User: The target is a signal transduction histidine kinase dimerisation/phosphoacceptor domain-containing protein from Sphingobacteriales, possibly just one domain of it. The binder is an 83-residue minibinder.

Target sequence: MAAEDTNKPRDFDMLKHDIKNQLSNIQLALEGLRYEVEDNNSDLNLYLDSLTQSAQKIDKLLEGFE

Starting binder: MNKKELKKLIEEYKNSKSPNLRAMGEGAEAAFEEAEKEDPNLSRKDIIEILIAGAEKAIVFILYRDDKTAVKLGLLDPSKLNQ

Backbone model:
Amino acid sequence: MAAEDTNKPRDFDMLKHDIKNQLSNIQLALEGLRYEVEDNNSDLNLYLDSLTQSAQKIDKLLEGFE
Amino acid sequence: MNKKELKKLIEEYKNSKSPNLRAMGEGAEAAFEEAEKEDPNLSRKDIIEILIAGAEKAIVFILYRDDKTAVKLGLLDPSKLNQ
């Protein structure tokens, strides 16, 4: 178990950071998809997987909080 | 990815237990239907733009899904609650 349990008063700050990191991953994946549209690149599944994983991680983070 | 595969993916997202993936599926489905009205032969560009539209819908859903929680976490400006 990580030592983060001993930092209980900062749980909101860590949750906020974790969610913002996943939103950043989604934004980077969106930029990747936009490159696929402008360039004929074949990395579509990479960006789709990143979007899917980050969206699911945000669901899990919010489930534990809510 | 082709049109048949995209439609299957959209159905998988719409039936997901993940609310964010359901939002992604709903957004992609709306874009899919608009694109089919324009041209039933969806190009690779159309398919990618449909996925982009789905992802953008998921972002909106994440930010406004539970706006009380989003405001408490500092993800949403309280002045936007009546938007």

What does the site look like?

Model: It is a long, mostly helical surface. The target offers hydrophobic residues such as F12, L15, L23, I26, L30, L33, V37, L48, L51 and F65, interspersed with charged ones such as R34, E36 and D59. Every structure and binding effect discussed here is computed, not measured.

User: Each step changes the baseline, meaning the best design so far. What does K45→L in the binder do?

Model: It comes out behind in the prediction. The binder's K45, in its third helix, rests against target V37. Leucine might seem a natural partner for valine, but the variant cannot be placed on the target with confidence, so the contacts leave the loss unexplained. Lysine stays.

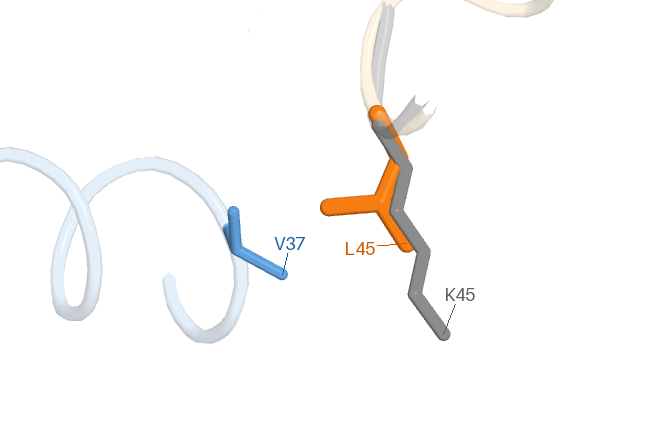
K45→L near target V37, with the variant laid onto the earlier pose, the old side chain gray, the new one orange and target residues blue. Dashes in these pictures mark polar contacts in a single prediction; the discussion ignores those that don't recur across predictions.

User: What about L9→E?

Model: Predicted affinity falls. L9, in the binder's first helix, lies against target L48, and with glutamate no reliable binding arrangement emerges. A charge is probably a poor substitute beside that hydrophobic side chain, and the change is dropped.

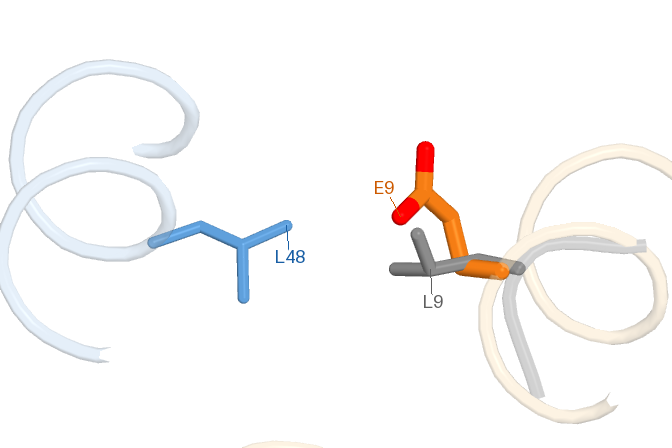
L9→E beside target L48.

User: How does R44→W + I59→L fare?

Model: The pair comes out behind in the prediction. Binder R44, in the third helix, forms a salt bridge with target E36 and hydrogen bonds to N40 and the backbones of E36 and N41. Farther along, binder I59 meets target I26. Tryptophan cannot form that salt bridge, and leucine branches differently from isoleucine. The variant's placement is uncertain and either change could be responsible, so neither is kept.

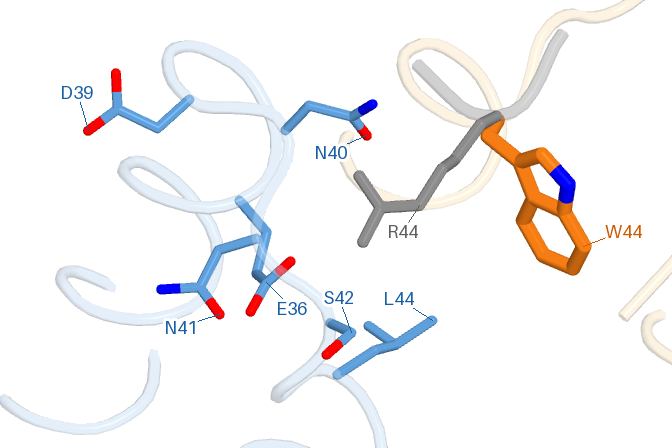
R44→W near target E36, N40 and N41, with the variant laid onto the earlier pose.

User: And E56→M + I59→L?

Model: Predicted affinity falls here too, and the baseline stands. Binder E56, also in the third helix, touches target L30 and pairs with R34. Methionine could suit the leucine but gives up the charge pairing. There is no dependable model of this complex, and although both double changes include I59→L, neither isolates it.

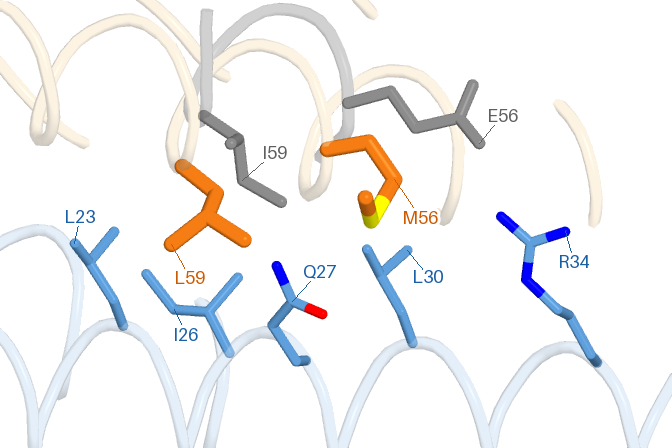
E56→M + I59→L near target I26, L30 and R34, with the variant laid onto the earlier pose.

User: What happens with M24→A?

Model: Alanine comes out behind in the prediction. M24 reaches from the binder's second helix to target L51, and the shortened variant finds no convincing position. A methyl group plausibly leaves a gap where methionine supplies hydrophobic bulk, so M24 remains.

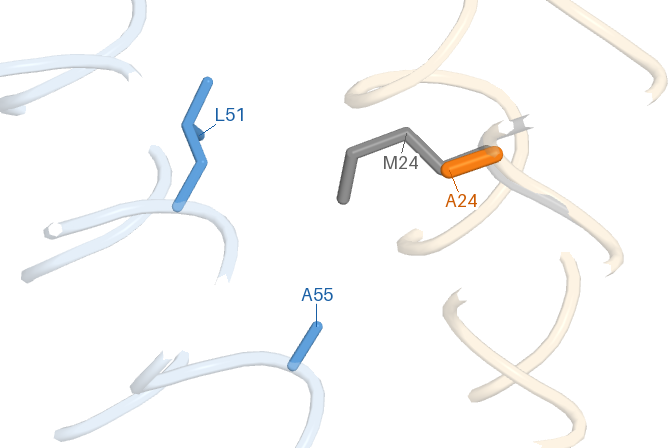
M24→A near target L51 and A55, with the variant laid onto the earlier pose.

User: What does T69→I do?

Model: Predicted affinity rises. Binder position 69, late in the third helix, sits against target F65 both before and after. Isoleucine keeps threonine's branched shape while replacing the hydroxyl with more hydrocarbon, which likely suits the aromatic ring better. I69 joins the baseline.

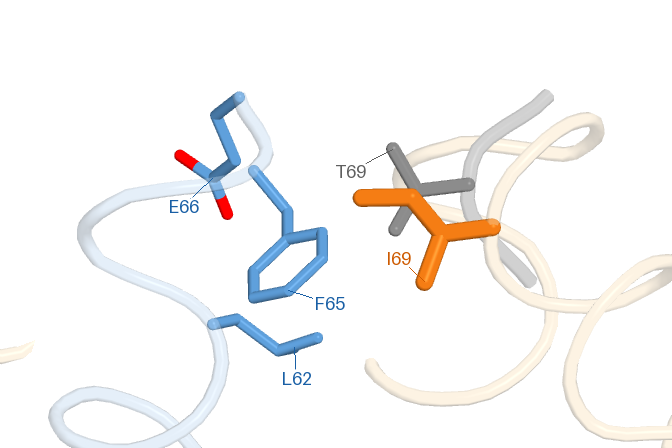
T69→I beside target L62, F65 and E66.

User: How about M1→K?

Model: In the prediction, it comes out behind the new baseline. The binder's first residue only grazes target L44 and L48, and the lysine variant has no trustworthy placement. A charge near those leucines may be unwelcome, though such light contact is a thin explanation. M1 is retained.

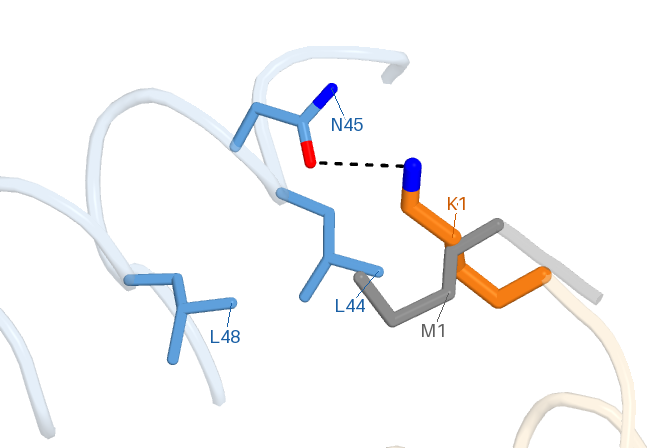
M1→K near target L44, N45 and L48.

User: What is the effect of I62→E + L73→D?

Model: Predicted affinity falls sharply. Both positions are in the binder's third helix, where I62 nestles against target L23 and I58, and L73 against target L15 and K16. With the two acids, the binder cannot be confidently positioned. Burying a carboxylate between hydrophobic residues is costly, which makes E62 a reasonable suspect, but the two effects cannot be separated. Both changes are discarded.

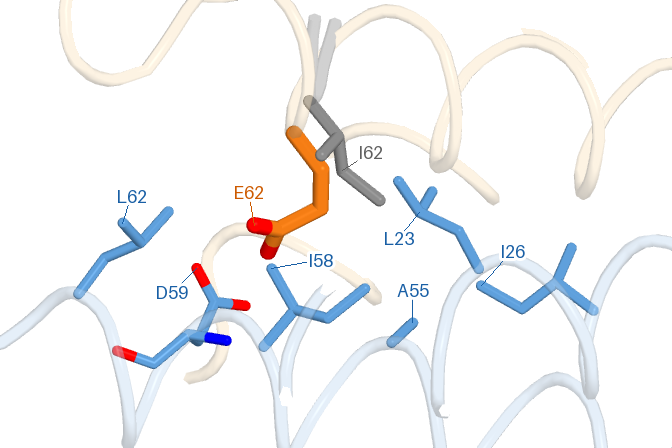
I62→E near target L23, I26 and I58, with the variant laid onto the earlier pose.

User: And Y13→L?

Model: Leucine comes out behind in the prediction. Y13, in the binder's first helix, hydrogen bonds to target T52, while the variant yields no clear bound arrangement. Leucine lacks both the hydroxyl and the ring, and this step cannot tell which matters. Tyrosine stays.

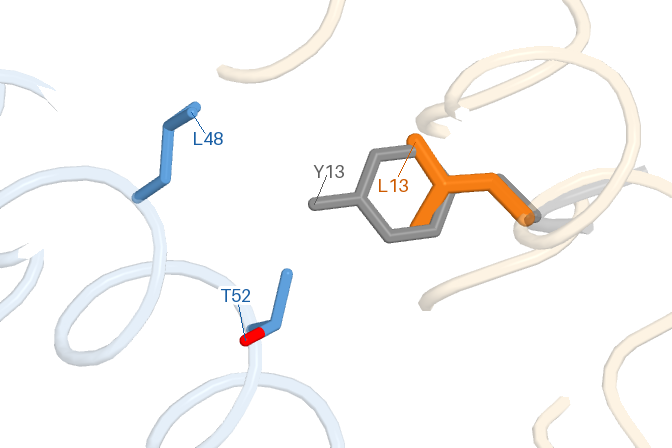
Y13→L near target L48 and T52.

User: What comes of R44→H + L73→Q?

Model: Together they come out far ahead in the prediction and enter the baseline. Binder H44 keeps a hydrogen bond to the backbone of target E36, but loses arginine's salt bridge and its bond to the N41 backbone. Binder Q73 lies against target F12, whereas the leucine meets L15 and K16.

The neighbours shift too. Binder I69 gains target F12 and L15, and binder L75 trades target K20 for F12. Meanwhile binder K72 leaves F12, and binder L9 leaves target L48. Better seating around F12 may explain the gain, but this step cannot credit either change alone.

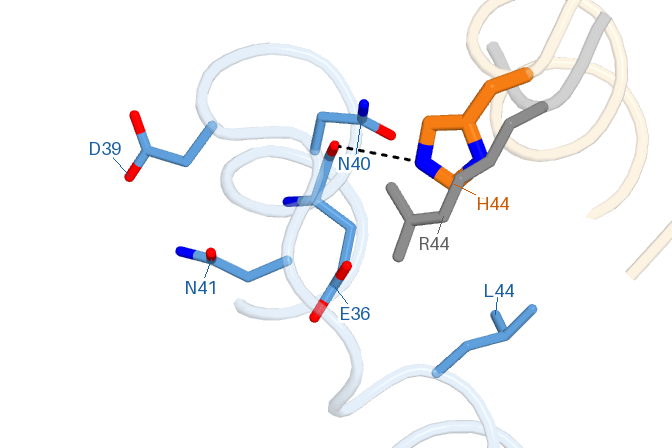
R44→H near target E36, N40 and N41.

User: What does K72→P do?

Model: Predicted affinity falls steeply, so lysine is kept. Binder K72 only brushes target F65 and E66, but it sits within the third helix. Proline lacks the backbone hydrogen a helix needs and may distort the stretch that presents I69. That would fit the absence of a reliable modelled complex.

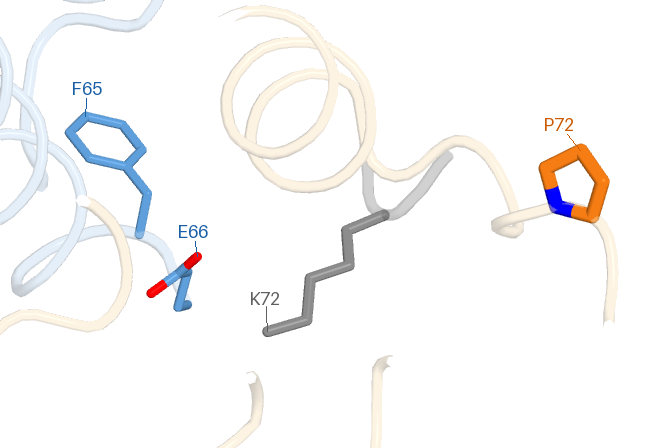
K72→P near target F65 and E66, with the variant laid onto the earlier pose.

User: How does L51→Q in the binder turn out?

Model: It comes out far behind in the prediction. The binder's L51, in the third helix, presses against target L44 and L48, and with glutamine the binding position becomes uncertain. A polar amide among leucines probably gives up water without finding hydrogen-bond partners. The baseline keeps its leucine.

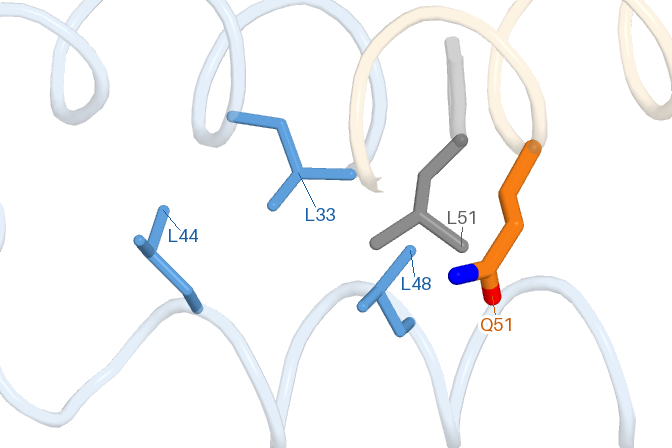
L51→Q near target L33, L44 and L48.

User: What about H44→E?

Model: With glutamate, predicted affinity falls. Binder H44 hydrogen bonds to the backbone of target E36, whereas E44 makes only glancing contact with target N40. Glutamate cannot donate that bond and may also be repelled by the acidic E36, so histidine remains.

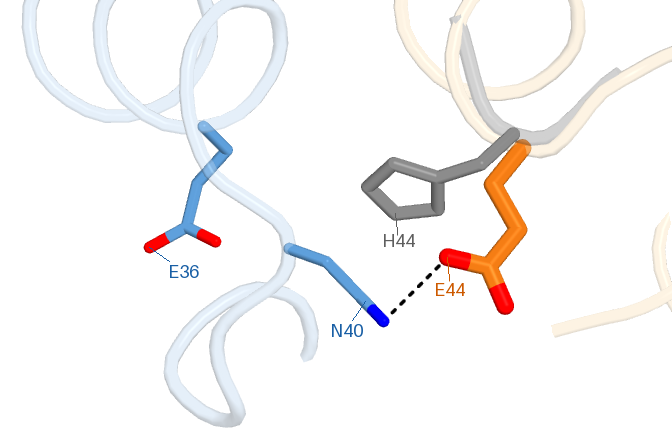
H44→E near target E36 and N40.

User: And D66→L?

Model: This change comes out ahead in the prediction. Binder D66, in the third helix, scarcely reaches target I19, while L66 fits against target F12, L15 and K16. Replacing a poorly engaged acid with a hydrophobic side chain likely fills out this patch.

Elsewhere, binder A70 picks up target F12 as Q73 lets go of it, and binder I59 gains target L23. Binder Y13 now rests on target T52 without its hydrogen bond. L66 is carried forward.

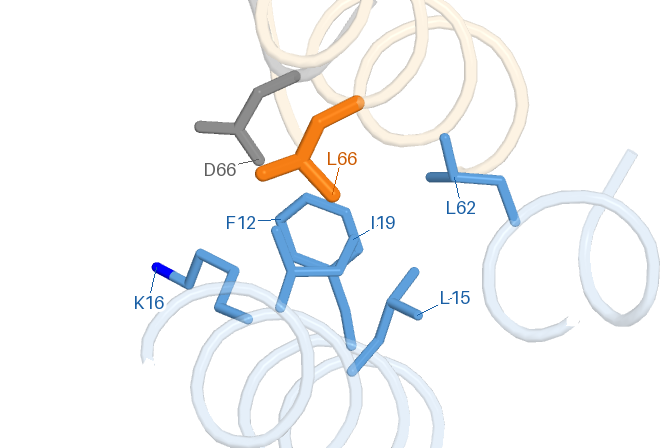
D66→L among target F12, L15, K16 and I19.

User: What happens with H44→R?

Model: Predicted affinity is essentially unchanged, and the baseline keeps H44. Histidine here hydrogen bonds to target N40 and the E36 backbone. Arginine bonds to the E36 and N41 backbones and restores the salt bridge with E36, for no clear benefit. Either donor seems to serve. This suggests that the earlier double change owes its gain mainly to L73→Q, although L66 is now present too.

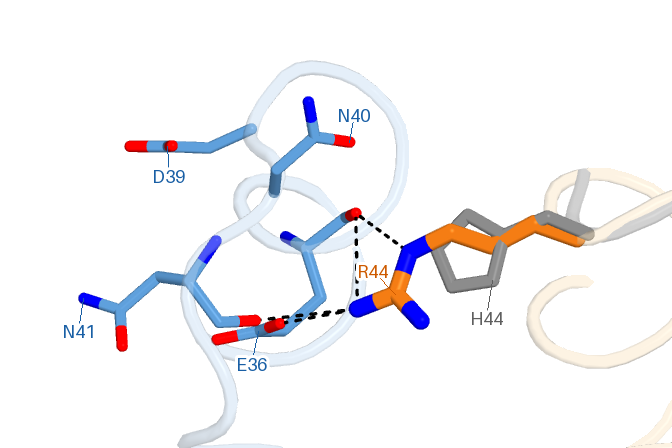
H44→R near target E36, N40 and N41.

User: How does Y13→F compare?

Model: It comes out about level in the prediction, so Y13 stays. Both rings lie against target T52, and binder L9 regains contact with target L48 in the variant. The hydroxyl appears dispensable in this baseline. Taken with the leucine result on an earlier baseline, that points to the aromatic ring as the useful feature.

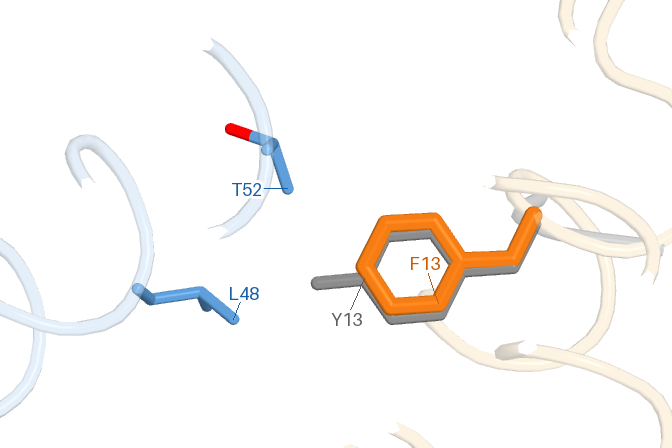
Y13→F near target L48 and T52.

User: Which design is best overall?

Model: The one carrying R44→H + D66→L + T69→I + L73→Q. It comes out far ahead of the start in the prediction, with a confidently modelled interface.

Final binder: MNKKELKKLIEEYKNSKSPNLRAMGEGAEAAFEEAEKEDPNLSHKDIIEILIAGAEKAIVFILYRLDKIAVKQGLLDPSKLNQ

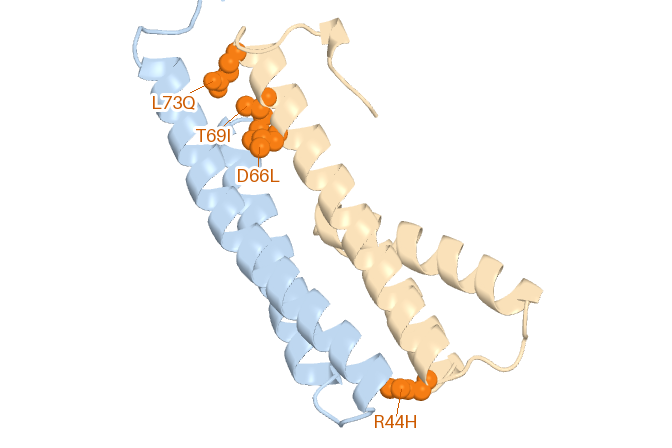
The whole final complex, with the target pale blue, the binder pale orange and side chains that differ from the start as orange spheres.

User: What does this target want from a binder?

Model: The predictions favor a long hydrophobic face on the binder's third helix. Binder I48, L51, I52, A55, I59 and I62 cover a strip that includes target L23, I26, L30, L33, V37, L48 and I58. Beyond it, binder L66 and I69, each an improvement on its own, join A70 and L75 around target F12, with I69 also reaching F65. Position 73 can be polar, as glutamine shows.

Polar contacts flank that face. The predictions favor a hydrogen-bond donor, histidine or arginine, at binder position 44 near target E36. Binder E56 pairs with target R34, and binder S18, N20 and R65 engage target D59, though none of these four is tested alone. An aromatic ring suits binder position 13, and K45 and M24 do better than the replacements tried.

The predictions disfavor a polar side chain at binder position 51, a charge at 1 or 9, an acid at 44, acids at 62 and 73 together, and proline at 72 within the helix.